# Designing a nanobody against a YcfA family protein

The target was a bacterial YcfA family protein.

Target sequence: MLQPLTLVVAKTFSGKEVVKILCRDFGFFVVSQKGSHVKLRKIVGRRTLTTVVPLHKELARGTIFGILELAEISEEDFKKFR

Starting nanobody, numbered sequentially along the chain: EVQLVESGGGLVQAGESLRLSCAASGSISGITQMGWYRQPPGKQREGVAAIYKNSETLYAESVKGRFAISKANAKNTVYLQMNSLRPEDTAVYYCKVFGKFDSYWGQGTQVTVSS

This is the structural model for those sequences.
Amino acid sequence: MLQPLTLVVAKTFSGKEVVKILCRDFGFFVVSQKGSHVKLRKIVGRRTLTTVVPLHKELARGTIFGILELAEISEEDFKKFR
Amino acid sequence: EVQLVESGGGLVQAGESLRLSCAASGSISGITQMGWYRQPPGKQREGVAAIYKNSETLYAESVKGRFAISKANAKNTVYLQMNSLRPEDTAVYYCKVFGKFDSYWGQGTQVTVSS
Repeated sequence: MLQPLTLVVAKTFSGKEVVKILCRDFGFFVVSQKGSHVKLRKIVGRRTLTTVVPLHKELARGTIFGILELAEISEEDFKKFR
Repeated sequence: EVQLVESGGGLVQAGESLRLSCAASGSISGITQMGWYRQPPGKQREGVAAIYKNSETLYAESVKGRFAISKANAKNTVYLQMNSLRPEDTAVYYCKVFGKFDSYWGQGTQVTVSS
């Protein structure tokens, strides 16, 4: 009996995990926090990248996508870290 | 093999200063950024300061005006001058260096600020 089914559970991330990964692995720094939102920045050549991470326990995929788009990080590269 | 050696930590009184240093040894392809992170007791590691290849700097809001990051390019060394220290600055301080393809952490140095 072949059982080729692989259940791939999409990884959800908390805001704290996203902040940790962006800072630890992608060179971002927390520059401020306003309420439950953390502003991160990174300098790339002459440009400054800015993204904002809500500190919810579970971020919606669209929110994560928006965070990574502003950070100029692919989802593929981001998911290599934990 | 790359090694990062932090030094300069210790126990100080509130209001005093410390200077941390971190020297990178070994072969690192194209350093793009050097920085300091800290992990306060019971909290996650957080960024403190970064200095980039072009010498631009970033600071966490909590340390702006009190801490100053600098580097000596010829020695692959990054420094953190910490002035007006507060008990909330108590943490293990880590150096991090980003190369072209990889990044490296130091082992950490304890900074304890008593009131």

All structures were predicted, and every effect on binding was inferred from scoring those models rather than measured.

## CDR2 and neighbouring CDR1

Candidate 1 changed N to Y at position 54 in the binder's CDR2, where N54 hydrogen-bonded to the backbone of target G45. Predicted binding was essentially unchanged, so the starting design remained the baseline. Y54 only grazed G45, while binder L58 gained contact with target K42, perhaps offsetting the lost bond.

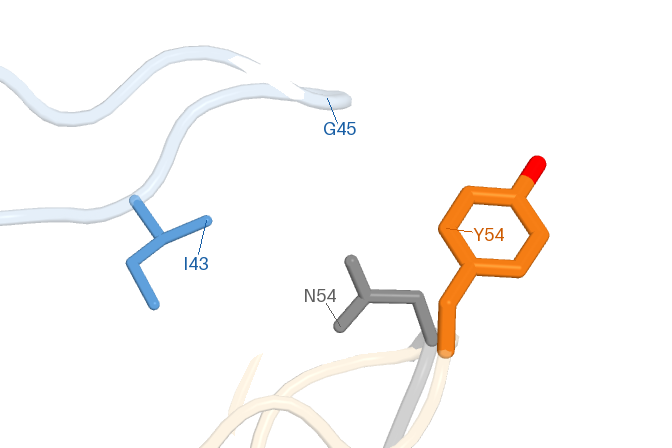
N to Y at position 54 near target I43 and G45, with the old side chain gray, the new one orange and target residues blue. In every panel, a dashed line is a polar contact in that particular model; only those that persist from model to model count as bonds in the text.

Candidate 2 changed Q to Y at position 33 in CDR1 and Y to F at 52 in CDR2. Q33 had brushed target G27, and Y52 had rested against target I43. The pair underperformed in silico and was dropped. No reliable pose emerged to show whether the added ring or the missing hydroxyl mattered.

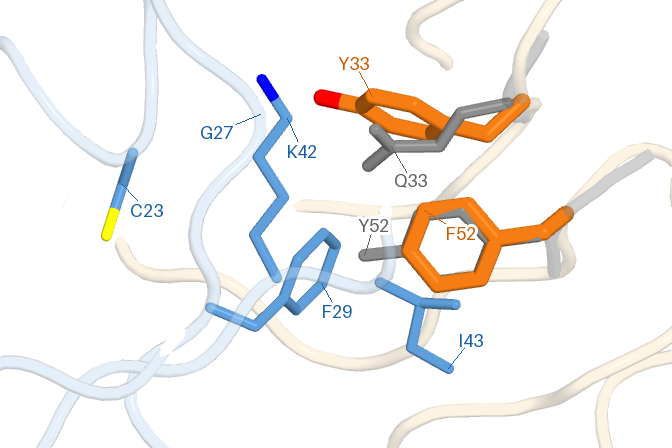
Y to F at 52 and Q to Y at 33, overlaid on the baseline pose near target G27, F29 and I43.

Candidate 3 combined Q to S at position 33 with N to D at 54, altering the contacts with target G27 and G45. It was inferior by the score and was discarded. Its placement was uncertain, although aspartate, unlike asparagine, could not have donated a side-chain hydrogen bond to a backbone carbonyl.

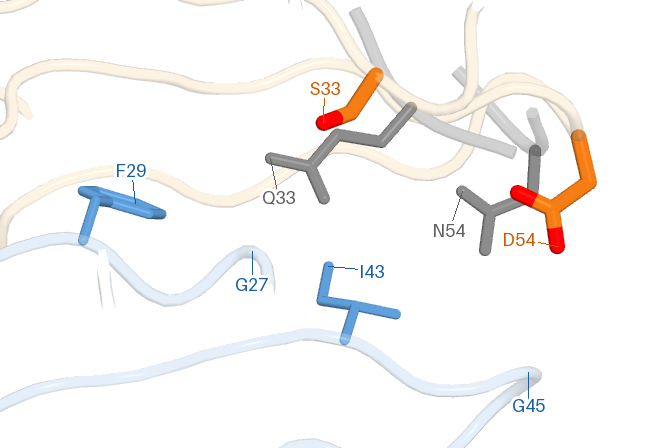
N to D at 54 and Q to S at 33, with target G27, F29, I43 and G45.

Candidate 4 paired Y to F at position 52, beside target I43, with N to K at 54, the partner of target G45. The modelled interaction got weaker, and the baseline stood. Without a dependable pose, neither mutation could be singled out.

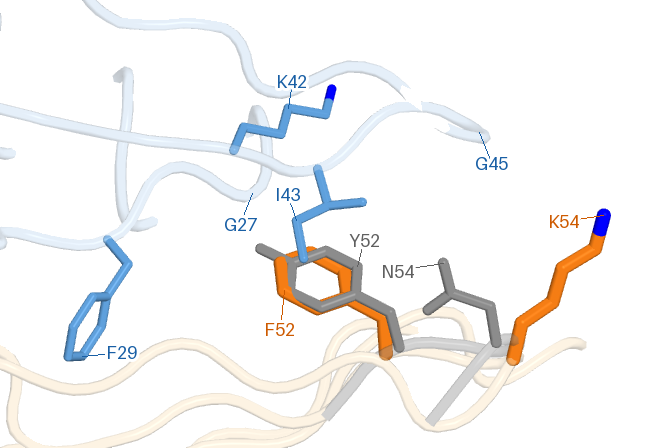
Y to F at 52 and N to K at 54, with target G27, I43 and G45.

## CDR2, CDR3 and the target's backbone

Candidate 5 changed E to G at position 56, which lay against target I43, and S to N at 103, a CDR3 site without a persistent contact. It was predicted to boost binding greatly and became the baseline. G56 kept little contact with I43, but N103 hydrogen-bonded to the backbone of target R24, and binder Q33 and Y52 both bonded to that of target G27. Asparagine's longer reach and glycine's flexibility may each have helped.

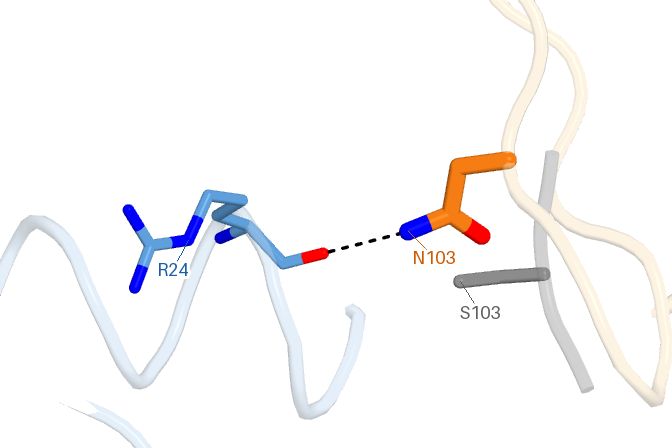
S to N at position 103, with target R24.

Candidate 6 changed N to S at position 54, the residue bonded to target G45. It outperformed the baseline in silico and replaced it. S54 kept that bond, and binder K96 gained one to the backbone of target R24. Making the same bond with a shorter side chain probably let the binder settle more favorably.

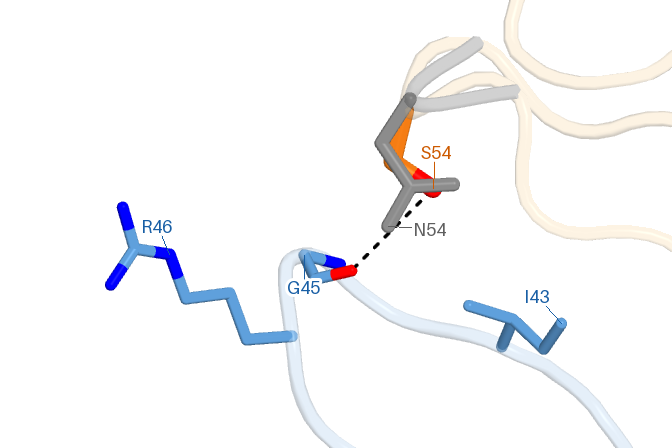
N to S at position 54, with target I43, G45 and R46.

Candidate 7 changed Q to M at position 33, F to S at 101 and D to V at 102. Q33 had bonded to target G27, while the two CDR3 residues had no lasting contacts. The trio was superior by the score and was carried forward. S101 bonded to the backbone of target D25 and nestled against D25 and F81, whereas M33 only skimmed G27 and V102 stayed free. Binder Y37, S54 and F98 gained packing against target F29, G45 and D25, respectively. These gains apparently outweighed the lost Q33 and K96 bonds, though no mutation was isolated.

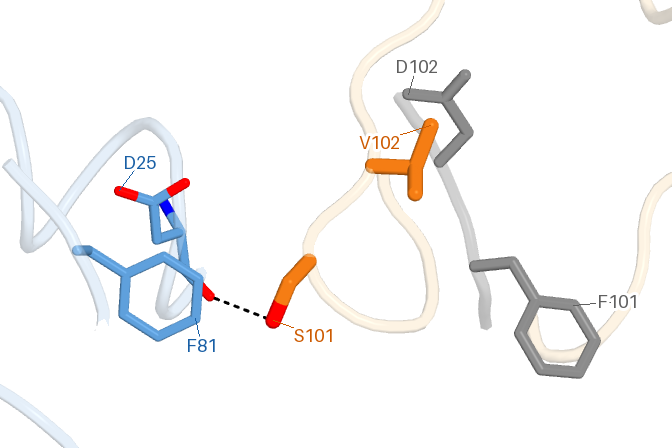
F to S at 101 and D to V at 102 near target D25 and F81, with the earlier binder overlaid on the new pose.

## CDR2 and the target's strands

Candidate 8 changed L to M at position 58 and S to K at 101. L58 had sat against target F29, V31, R41 and I43, and S101 against target D25 and F81. The pair was predicted to be very damaging and was rejected. No trustworthy pose was found; either long, flexible replacement might have disturbed a close fit.

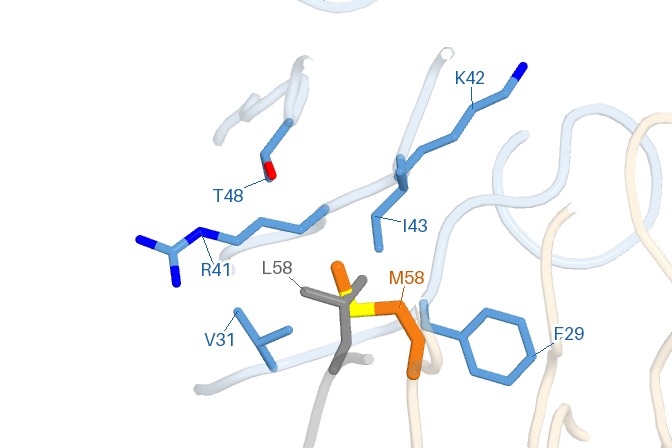
L to M at position 58, with target F29, V31, R41 and I43.

Candidate 9 changed K to S at position 53, a CDR2 residue with no stable target contact. It underperformed badly in silico and was set aside. S53 made no stable contact either, so the contacts did not explain the loss.

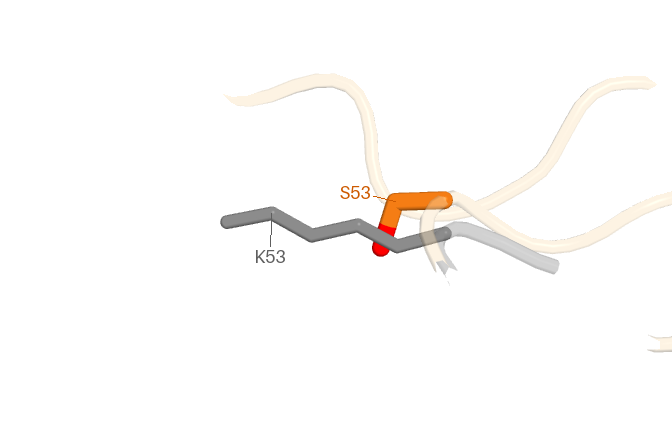
K to S at position 53, with no target residue near enough to draw.

Candidate 10 changed L to S at position 58, on the target's strand patch, and Y to N at 59, which had lightly touched target F29 and V31. The modelled interaction became much weaker, and neither mutation was kept. The pose was unresolved, but two smaller polar residues plausibly covered this hydrophobic surface poorly.

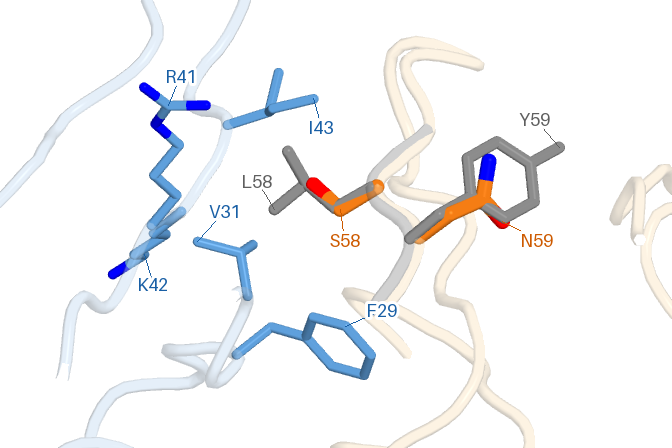
L to S at 58 and Y to N at 59, overlaid on the baseline pose near target F29, V31 and I43.

Candidate 11 changed A to N at position 50, Y to N at 52 and F to L at 98. A50 had contacted target F29; Y52 had bonded to target G27 and leaned on K42 and I43; F98 had covered target D25, F26 and G27. Far inferior by the score, it was abandoned. No convincing pose remained, perhaps because two aromatic rings were removed and a polar group was placed beside F29.

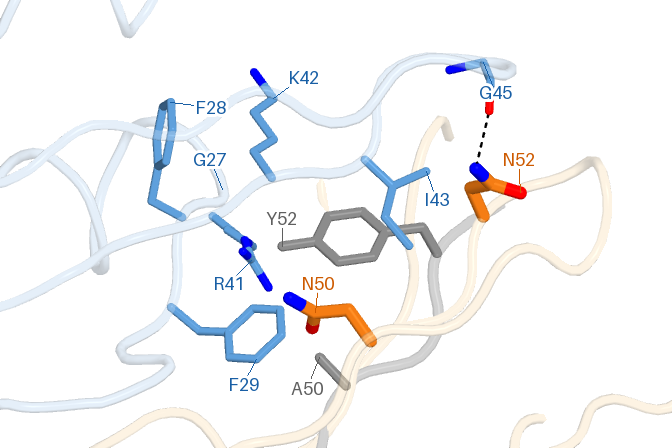
Y to N at 52 and A to N at 50, with target G27, F29, K42 and I43.

Candidate 12 changed Y to A at position 52 and S to I at 54, replacing the hydrogen-bond partners of target G27 and G45. It was predicted to diminish binding sharply and was not retained. A52 still reached target I43 and I54 grazed G45, but neither side chain could hydrogen-bond. Binder F98 also lost target D25 and F26, and S101 lost its bond, suggesting that the disruption spread to CDR3.

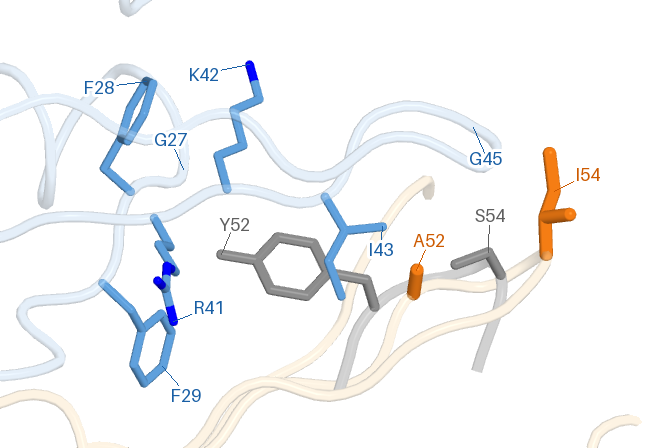
Y to A at 52 and S to I at 54, with target G27, I43 and G45.

Candidate 13 changed only L to Y at position 58, amid target F29, V31, R41 and I43. The modelled interaction weakened severely, so leucine stayed. The binder could not be placed with confidence; tyrosine's rigid ring was probably too bulky for this site.

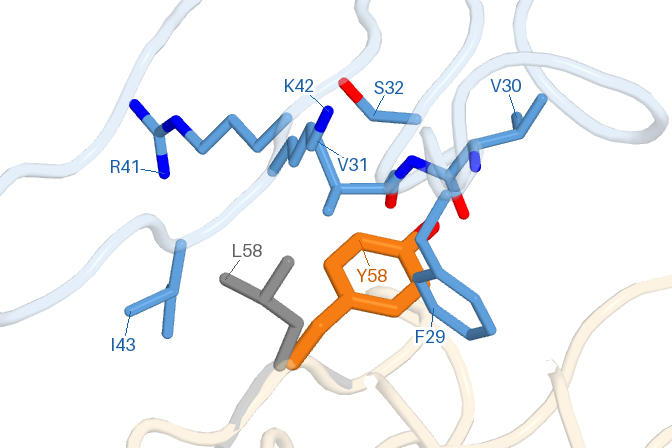
L to Y at position 58, overlaid on the baseline pose near target F29, V31, R41 and I43.

## Both loops and their flanks

Candidate 14 changed T to M at position 57, marginally touching target I43, and F to W at 98, over target D25 to G27. It underperformed in silico and was dropped. M57 remained peripheral, while W98 bonded to the backbone of target C23. Other contacts appeared, including a bond from binder Y52 to the backbone of target I43, but S54 and S101 lost their bonds. The larger ring may have shifted both loops.

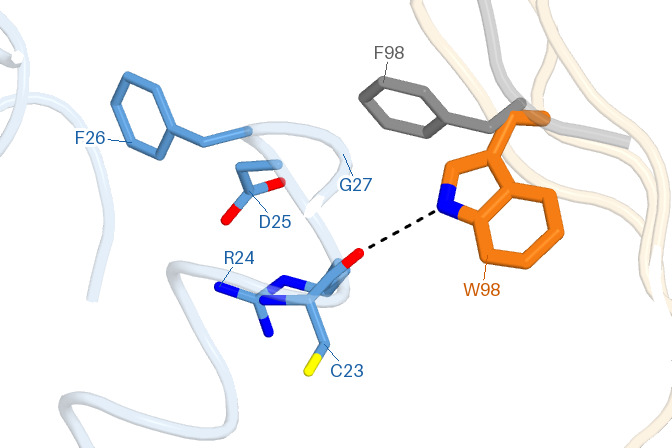
F to W at position 98, with target C23 through G27.

Candidate 15 changed L to V at position 58, on the strand patch, and S to H at 101, beside target D25 and F81. The pair was predicted to be tolerated, with no clear gain, so the baseline held. V58 kept all four of leucine's partners, and H101 bonded to the D25 backbone while contacting target F26 and F81. A branched aliphatic residue and a hydrogen-bonding one apparently preserved both roles.

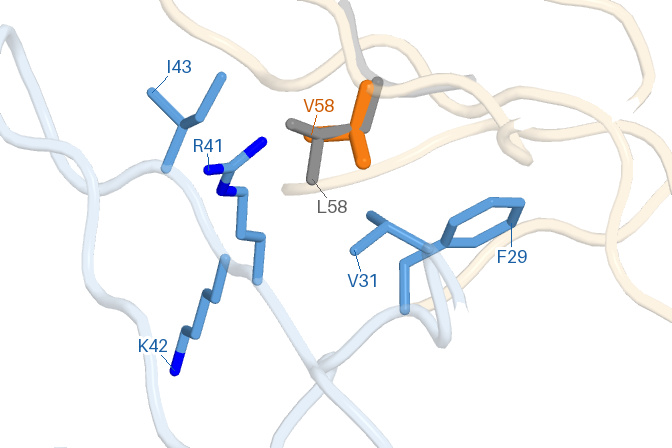
L to V at position 58, with target F29, V31, R41 and I43.

Candidate 16 changed S to G at position 54, the partner of target G45, and K to D at 96, which skimmed target C23. It was far inferior by the score and was rejected. With no credible pose, the missing hydroxyl and the reversed charge both remained possible causes.

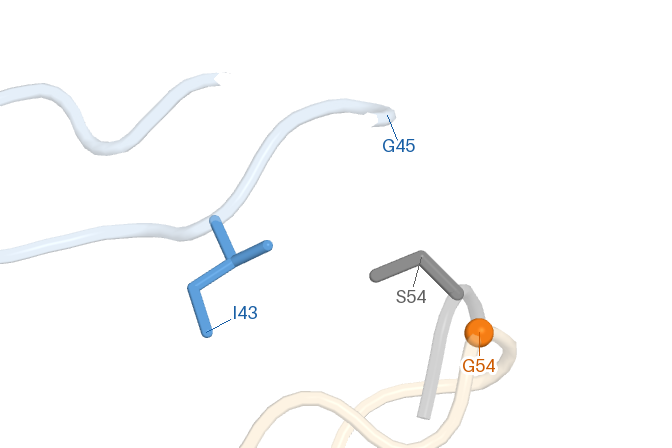
S to G at position 54, with target I43 and G45.

Candidate 17 changed G to Y at position 56 and Y to Q at 59. G56 had brushed target I43, and Y59 target F29 and V31. Predicted binding diminished greatly, and the baseline was kept. The binder adopted another pose, with Y56 against target K34, H37 and V52 and Q59 out of regular contact. The original arrangement may have lacked room for a ring at 56.

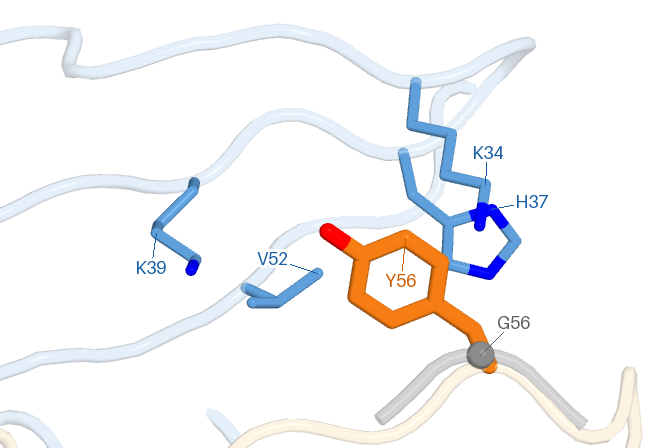
G to Y at position 56 near target K34, H37 and V52, with the earlier binder overlaid on the new pose.

Candidate 18 changed T to E at position 32 in CDR1, which had no consistent contact, and T to A at 57, at the edge of target I43. The pair was predicted to be advantageous and became the baseline. E32 stayed clear of the target and A57 remained marginal, leaving the gain unexplained by contacts.

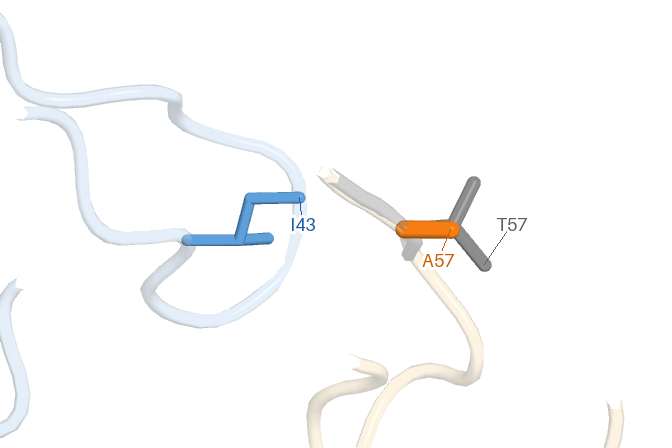
T to A at position 57, with target I43.

Candidate 19 changed Y to F at position 52 and S to H at 54, the residues bonded to target G27 and G45. It underperformed heavily in silico and was discarded. No reliable pose emerged. Losing the Y52 hydroxyl was a plausible cause, although position 52 was never mutated alone.

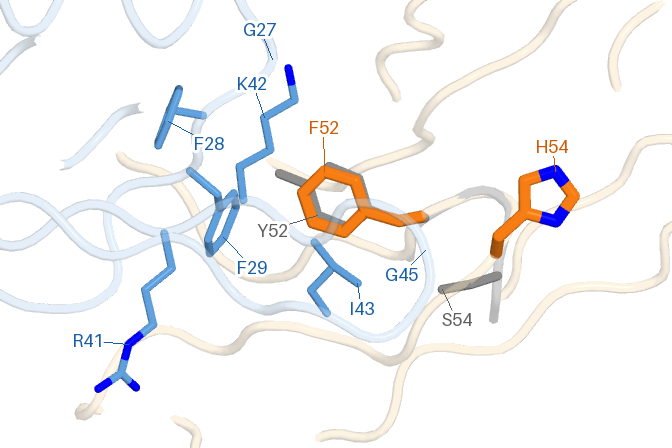
Y to F at 52 and S to H at 54, overlaid on the baseline pose near target G27, I43 and G45.

## The whole interface

Candidate 18 was the best overall, combining its mutations with those of candidates 5, 6 and 7. It was far superior to the start by the score, and its interface was confidently predicted.

Final sequence: EVQLVESGGGLVQAGESLRLSCAASGSISGIEMMGWYRQPPGKQREGVAAIYKSSGALYAESVKGRFAISKANAKNTVYLQMNSLRPEDTAVYYCKVFGKSVNYWGQGTQVTVSS

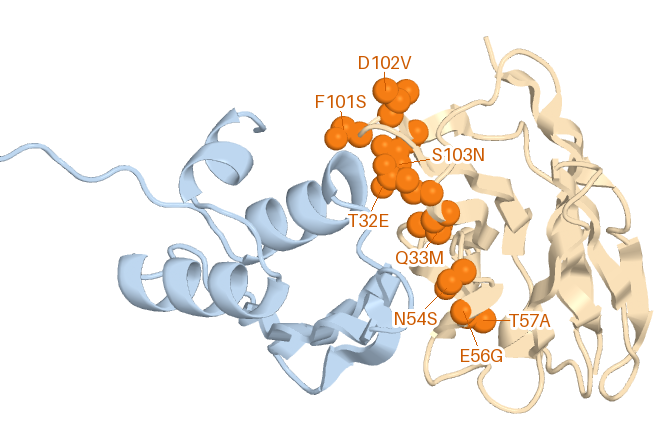
The final complex, with the target pale blue, the binder pale orange and side chains that differ from the start as orange spheres.

The predictions favored nonpolar coverage of the target's strands, surrounded by hydrogen bonds to its backbone. Binder Y37, A50 and L58 covered target F29, with L58 also reaching R41 and I43, while binder E61 paired backbone to backbone with target V31. Position 58 suited a branched aliphatic residue, leucine or possibly valine.

In CDR2, the models favored tyrosine at 52, bonding to target G27 and resting on K42 and I43, and serine at 54, bonding to target G45. In CDR3, they favored phenylalanine at 98 over target D25 to G27, a hydrogen-bonding residue such as serine or histidine at 101 for target D25, and asparagine at 103 for target R24. Small residues at 56 and 57 accompanied predicted gains.

The clearest changes to avoid were tyrosine at 58 and serine in place of K53, despite that lysine's lack of steady contact. Combined mutations also argued, less directly, against replacing Y52, F98 or Y59, adding bulk at 56, or placing aspartate at 96 or lysine at 101.